# Designing a minibinder for a SnoaL-like protein

The surface this binder covers is a patchwork of strands, a stretch of helix and a short loop, where tryptophans sit among arginines and accessible backbone. It belongs to the target, a SnoaL-like domain-containing protein from Chloroflexota. Every structure and binding outcome here is a prediction, with no measurement behind it.

Target sequence: MQPVASLAIVQAWQEAANSQNIDRLLELSDPNIEVVGPRGSGFGYQLLRDWIARAGLTLETLRKFVHGNTVVVEQHGVWHSLDTNEVIGEKTLASAFQVNDRHVVKFARYDSLNAALEAVGLAQSDERSSQ

Starting binder, 72 residues: MEEFVKDLIDEMDKEKWNARKVRKLIKRLAEKHGVELSEEEIEEMVRIAMEYVFDDGPDAGERYAERLRKVR

The predicted pose of the binder on its target:
Amino acid sequence: MQPVASLAIVQAWQEAANSQNIDRLLELSDPNIEVVGPRGSGFGYQLLRDWIARAGLTLETLRKFVHGNTVVVEQHGVWHSLDTNEVIGEKTLASAFQVNDRHVVKFARYDSLNAALEAVGLAQSDERSSQ
Amino acid sequence: MEEFVKDLIDEMDKEKWNARKVRKLIKRLAEKHGVELSEEEIEEMVRIAMEYVFDDGPDAGERYAERLRKVR
Repeated sequence: MQPVASLAIVQAWQEAANSQNIDRLLELSDPNIEVVGPRGSGFGYQLLRDWIARAGLTLETLRKFVHGNTVVVEQHGVWHSLDTNEVIGEKTLASAFQVNDRHVVKFARYDSLNAALEAVGLAQSDERSSQ
Repeated sequence: MEEFVKDLIDEMDKEKWNARKVRKLIKRLAEKHGVELSEEEIEEMVRIAMEYVFDDGPDAGERYAERLRKVR
């Protein structure tokens, strides 16, 4: 897959997640999508849907890196309480994505850009402009 | 139930998990604490615990402990 196509899929995926457009999010996700977090990993639409609906997380991309079907983004995350809609936390973090046939097949969260880049074998030379 | 859920969260903080390992942990800790769970309750707890595996938001341990305590 062309790098531009992979990035576009990830951007659409993230927009769907941020807007709680669950139907679109699943359309852009493999049915067996691997979801990786701080305490391990899981698979599938149900885990992704349930977590996105309840996390209260909004993600803003700061920097982006692409090589083939692999995308890494550094992002500013903001968590909101579902009950009060107050901001309950924010931090800079990173995500790594694997894309296949216009579907995200892996979504992994990392505490830092360097951790994400090392995990997938990307480097600073893979950075795409913010435009 | 409270000790069971606290133990579950504490154990989940110690290593990396997947659904198969989480299910085994829930069954082992339920037995340890004398908590009887139906198959439906076990599956619901697995679903909640798997969200905890992924969630890196603030106070996740406490948020997920509250949800787990409410399964019954």

Each step edits the current lead, the best binder so far.

## 1. Y to R at position 52

Binder Y52, in helix 3, rests against target R39 and hydrogen-bonds to it through its own backbone. What does arginine do here?

Prediction: The edit is expected to reduce affinity, so Y52 stays. Arginine still touches R39, but the hydrogen bond disappears. Repulsion between neighbouring positive charges is a likely cause.

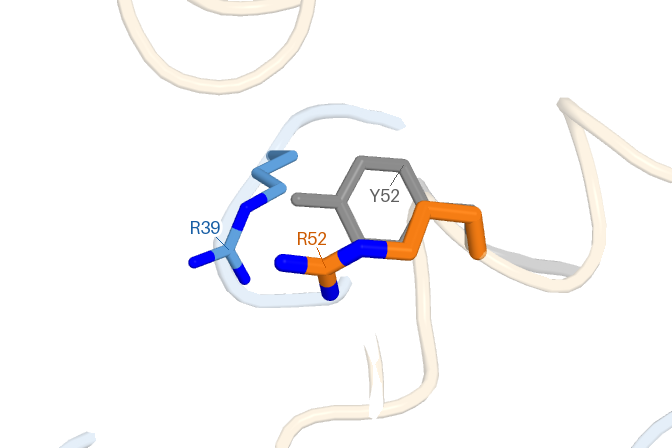
Y to R at position 52, with the old side chain gray, the new one orange and target R39 blue. Dashes in these pictures mark polar contacts in a single prediction; the text follows the consensus of the predictions, so the two can differ.

## 2. K to L at position 16

Binder loop residue K16 lies against target R39 and G40 and hydrogen-bonds to the backbone of P38. How does a hydrophobic side chain compare?

Prediction: The two score about level, and K16 remains. Leucine keeps the R39 and G40 contacts without the hydrogen bond, suggesting that this bond contributes little on balance.

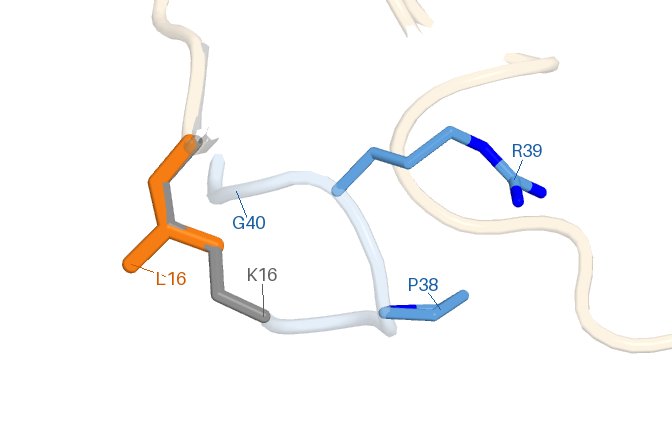
K to L at position 16, beside target P38, R39 and G40.

## 3. P to Y at position 58

In another binder loop, P58 meets target W79 and I88. What follows from putting an aromatic ring there?

Prediction: Expected affinity hardly moves, and proline is retained. Tyrosine keeps both partners, reaches target G89 and hydrogen-bonds to the backbone of E90. The contacts do not explain why these additions bring no gain.

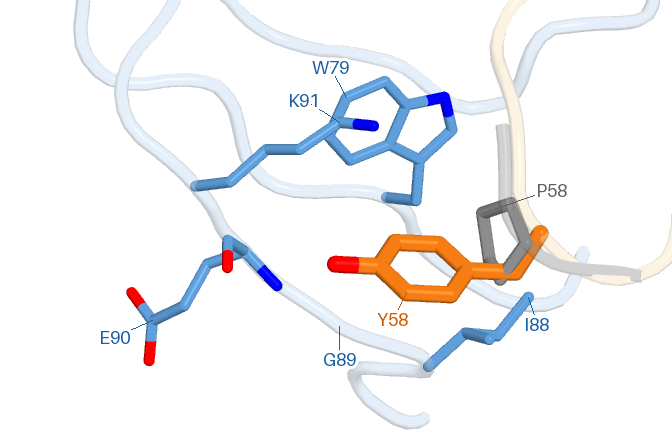
P to Y at position 58, with target W79, I88, G89, E90 and K91.

## 4. W to Q at position 17

Binder loop residue W17 pairs its backbone with those of target R39 and S41. Does the size of its side chain matter?

Prediction: Glutamine is predicted to bind about as well, and the current lead stands. The same hydrogen bonds form, probably because they need only main-chain atoms.

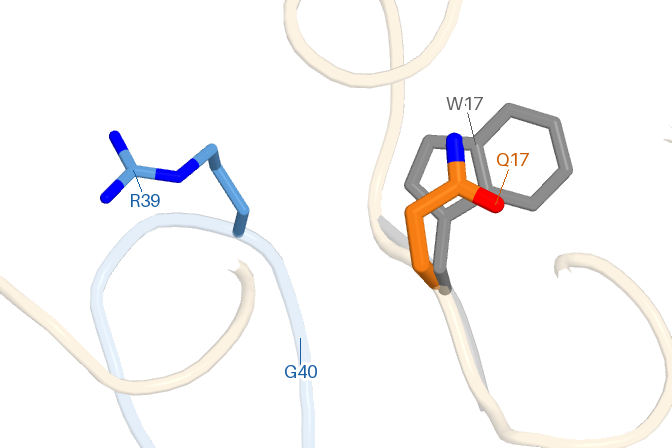
W to Q at position 17, near target R39 and G40.

## 5. D to P at position 55

Just past helix 3, binder D55 touches and hydrogen-bonds to target W51, while its backbone bonds to target R39. How does this loop take a proline?

Prediction: The variant scores far below the current lead and is discarded. Proline trades those interactions for contact with target P38. Other contacts shift too: binder W17 loses its backbone bond to target S41, while binder D13 gains a salt bridge with target R39. Losing aspartate's polar group and constraining the backbone may both disturb the fit.

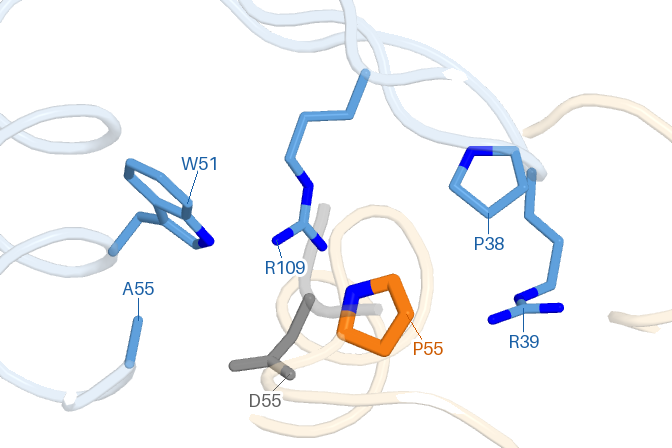
D to P at position 55, among target P38, R39, W51, A55 and R109.

## 6. F to K at position 54

Binder F54, at the end of helix 3, nestles among target V35, V36, G37, W51, F107 and R109. What happens when lysine takes its place?

Prediction: Lysine is expected to hurt binding and is not adopted. It keeps most of those neighbours and hydrogen-bonds to the backbone of target V36. However, it brings positive charge into largely hydrophobic surroundings beside target R109, which probably costs more than the bond returns.

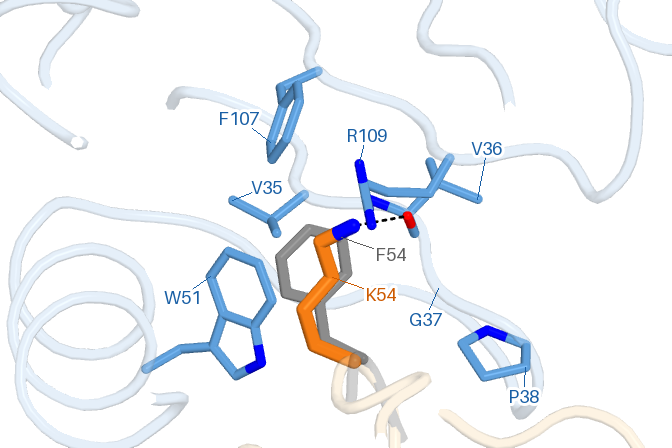
F to K at position 54, with target residues including V35, V36, W51, F107 and R109.

## 7. R to D at position 47

From helix 3, binder R47 only grazes target Q46 and D50. What does reversing its charge do?

Prediction: Modelled binding is essentially unchanged, so R47 stays. Aspartate hydrogen-bonds to target Q46, while binder R67 loses its packing against target R54. These changes may cancel, or both may be minor.

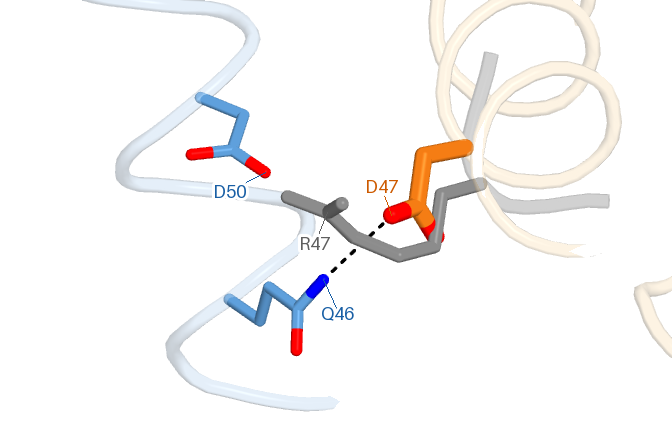
R to D at position 47, near target Q46 and D50.

## 8. D to L at position 55

Return to binder D55, with its hydrogen bonds to target R39 and W51. How does leucine, similarly branched but nonpolar, fare?

Prediction: It is predicted to bind far worse, and aspartate is kept. Leucine preserves the backbone bond to R39 and touches target W51 and A55, but loses the hydrogen bond to W51. Next door, binder D56 leaves target P38 and gains a backbone bond to target W79. Together with the proline result, this suggests that the loop depends on aspartate's short, charged side chain.

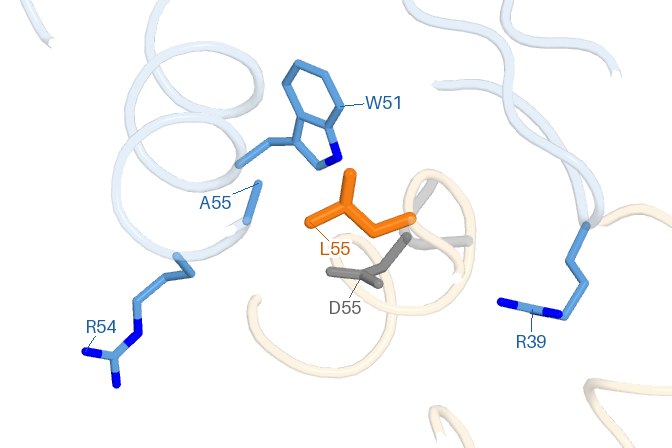
D to L at position 55, with target R39, W51, R54 and A55.

## 9. G to S at position 57

Binder G57, in the same loop, makes only faint contact with target W79. What comes of adding a small side chain?

Prediction: Serine is expected to enhance affinity, and this design becomes the current lead. S57 settles against W79. Binder P58 shifts from target I88 to G89, and binder R63 picks up I88. The gain may come from closer contact with the tryptophan, or from a less flexible loop.

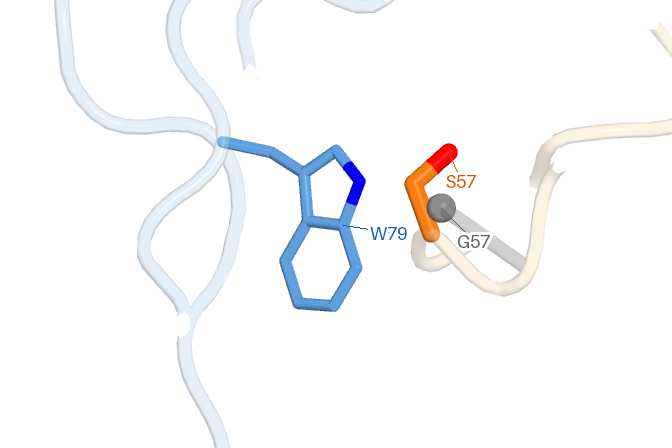
G to S at position 57, beside target W79.

## 10. F to A at position 54

In the current lead, binder F54 contacts target V35, S41, G42, L47 and W51, and its backbone bonds to target R109. What if the side chain shrinks to a methyl group?

Prediction: Alanine scores above phenylalanine and is carried forward with S57. It touches only target W51, but binder V53 gains contact with target S41, and binder D55 with target W51. Some other contacts go, including that of binder M50 with target L47. A small, neutral residue may let its neighbours seat better without the charge lysine brought, though the contacts alone do not settle this.

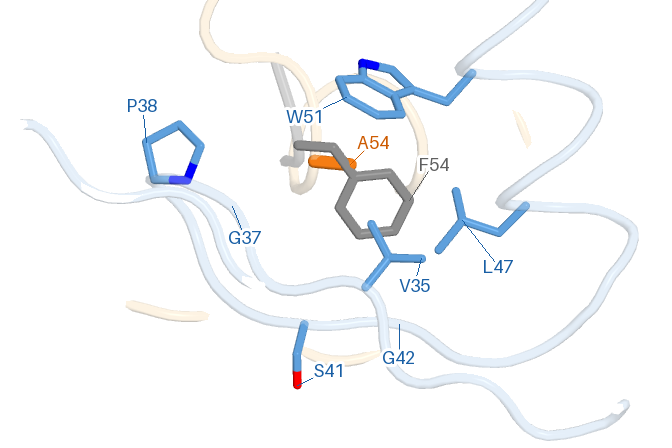
F to A at position 54, with target residues including V35, S41, G42, L47 and W51.

## 11. R to Q at position 67

Binder R67, in helix 4, leans on target R54, another positive residue. What does a neutral replacement change?

Prediction: Little difference in affinity is expected, and R67 remains. Glutamine scarcely reaches target R54, so any relief from repulsion may be offset by lost contact.

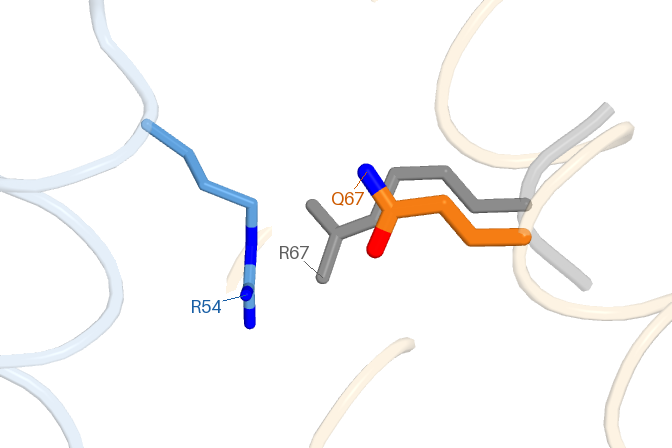
R to Q at position 67, near target R54.

## 12. E to G at position 15

Binder loop residue E15 just brushes target R39. Does removing its side chain matter?

Prediction: The variant scores alongside the current lead, which is retained. Glycine also brushes R39, suggesting that glutamate's charge does little here.

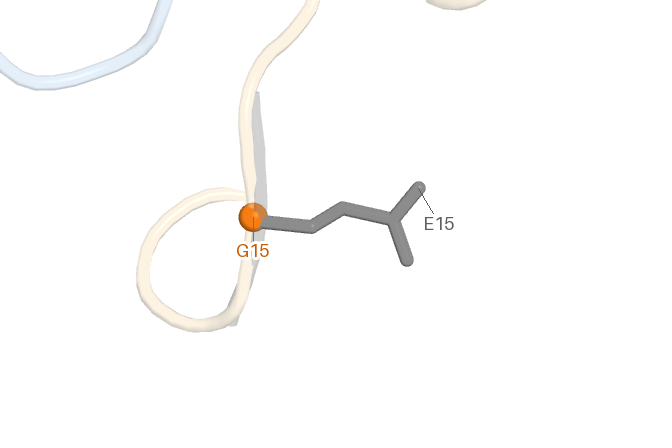
E to G at position 15, with no target residue close enough to draw.

## 13. I to V at position 42

Binder I42, in helix 3, has no consistent contact with the target. What does trimming it by a carbon do?

Prediction: Computed binding stays much the same, and I42 is kept. Valine finds no steady target partner either, and the helix presumably tolerates the swap.

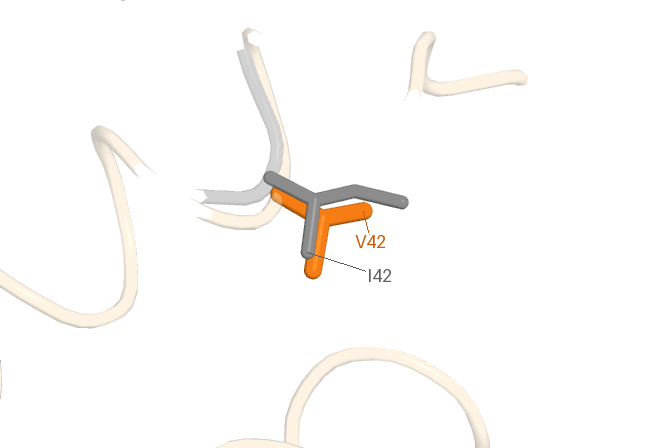
I to V at position 42, with no target residue near enough to show.

## 14. E to Q at position 15

Consider binder E15 again, at the fringe of target R39. What if it keeps its shape but loses its charge?

Prediction: The edit is expected neither to help nor to hurt, and is set aside. Glutamine makes the same glancing contact, which, as with glycine, points to a peripheral position.

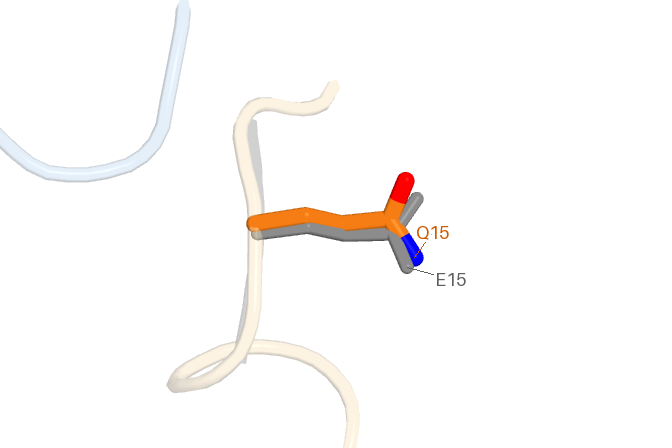
E to Q at position 15, with no target residue within drawing distance.

## 15. Y to W at position 64

Binder Y64, in helix 4, lightly touches target W51. How does a larger ring system fare?

Prediction: It roughly ties with the current lead, so Y64 stays. Tryptophan lies against target R54, and binder R63 hydrogen-bonds to that residue's backbone. Why this earns nothing is unclear from the contacts.

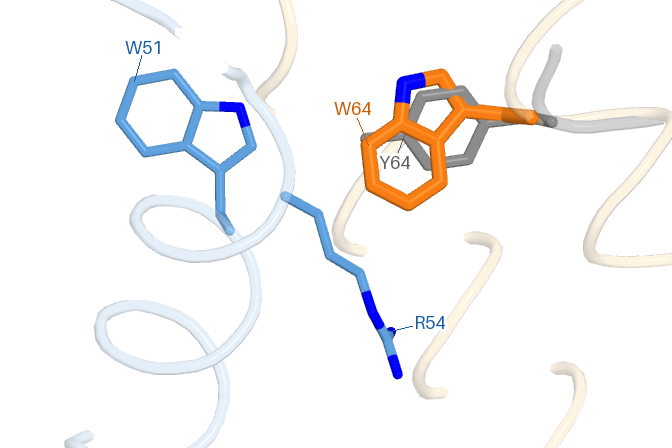
Y to W at position 64, with target W51 and R54.

## 16. K to Q at position 16

Binder K16 still bonds to the backbone of target P38 and touches R39 and G40. What does a neutral amide do there?

Prediction: Affinity is expected to be similar, and lysine remains. Glutamine keeps these contacts and adds a hydrogen bond to the backbone of target G40. Since leucine also scores level, side-chain hydrogen bonds seem to matter little here.

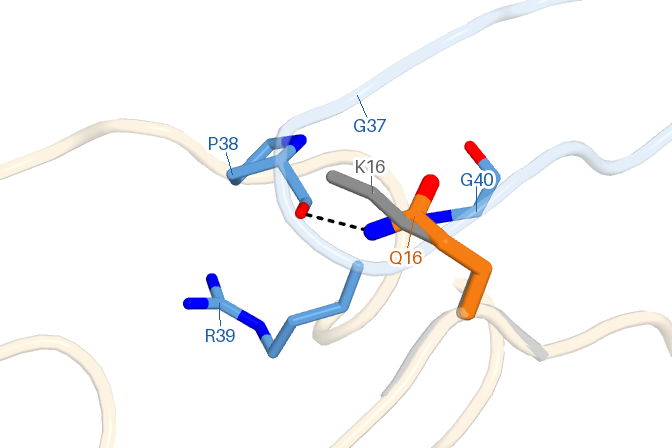
K to Q at position 16, beside target G37, P38, R39 and G40.

## What does this target want from a binder?

The best design carries G to S at position 57 and F to A at position 54, and is predicted to bind far better than the start, with a confidently modelled interface.

Final sequence: MEEFVKDLIDEMDKEKWNARKVRKLIKRLAEKHGVELSEEEIEEMVRIAMEYVADDSPDAGERYAERLRKVR

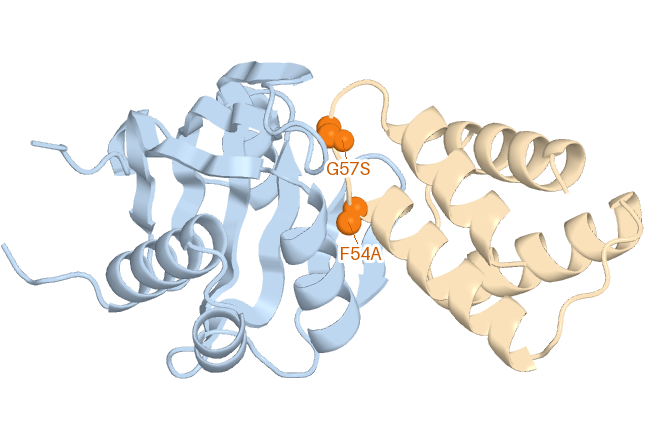
The final complex, with the target pale blue, the binder pale orange and the changed side chains at positions 54 and 57 as orange spheres.

Binder residues 51 to 58 carry most of the modelled interface. E51 and D56 form salt bridges with target R54 and R109 respectively, while the backbones of Y52, V53 and D55 hold target R39. Binder positions 16 and 17 add contacts along target P38 to S41 and tolerate the replacements tried.

The predictions favor a small, neutral alanine at binder position 54, against target W51, and serine at 57, against target W79. They strongly favor aspartate over proline or leucine at 55, although its hydrogen bond to W51 is absent from the final model and so is unlikely to be the whole reason. They disfavor positive charge at binder positions 52 and 54, close to the target's arginines, and show no clear reward for the extra contacts made at 16, 58 or 64.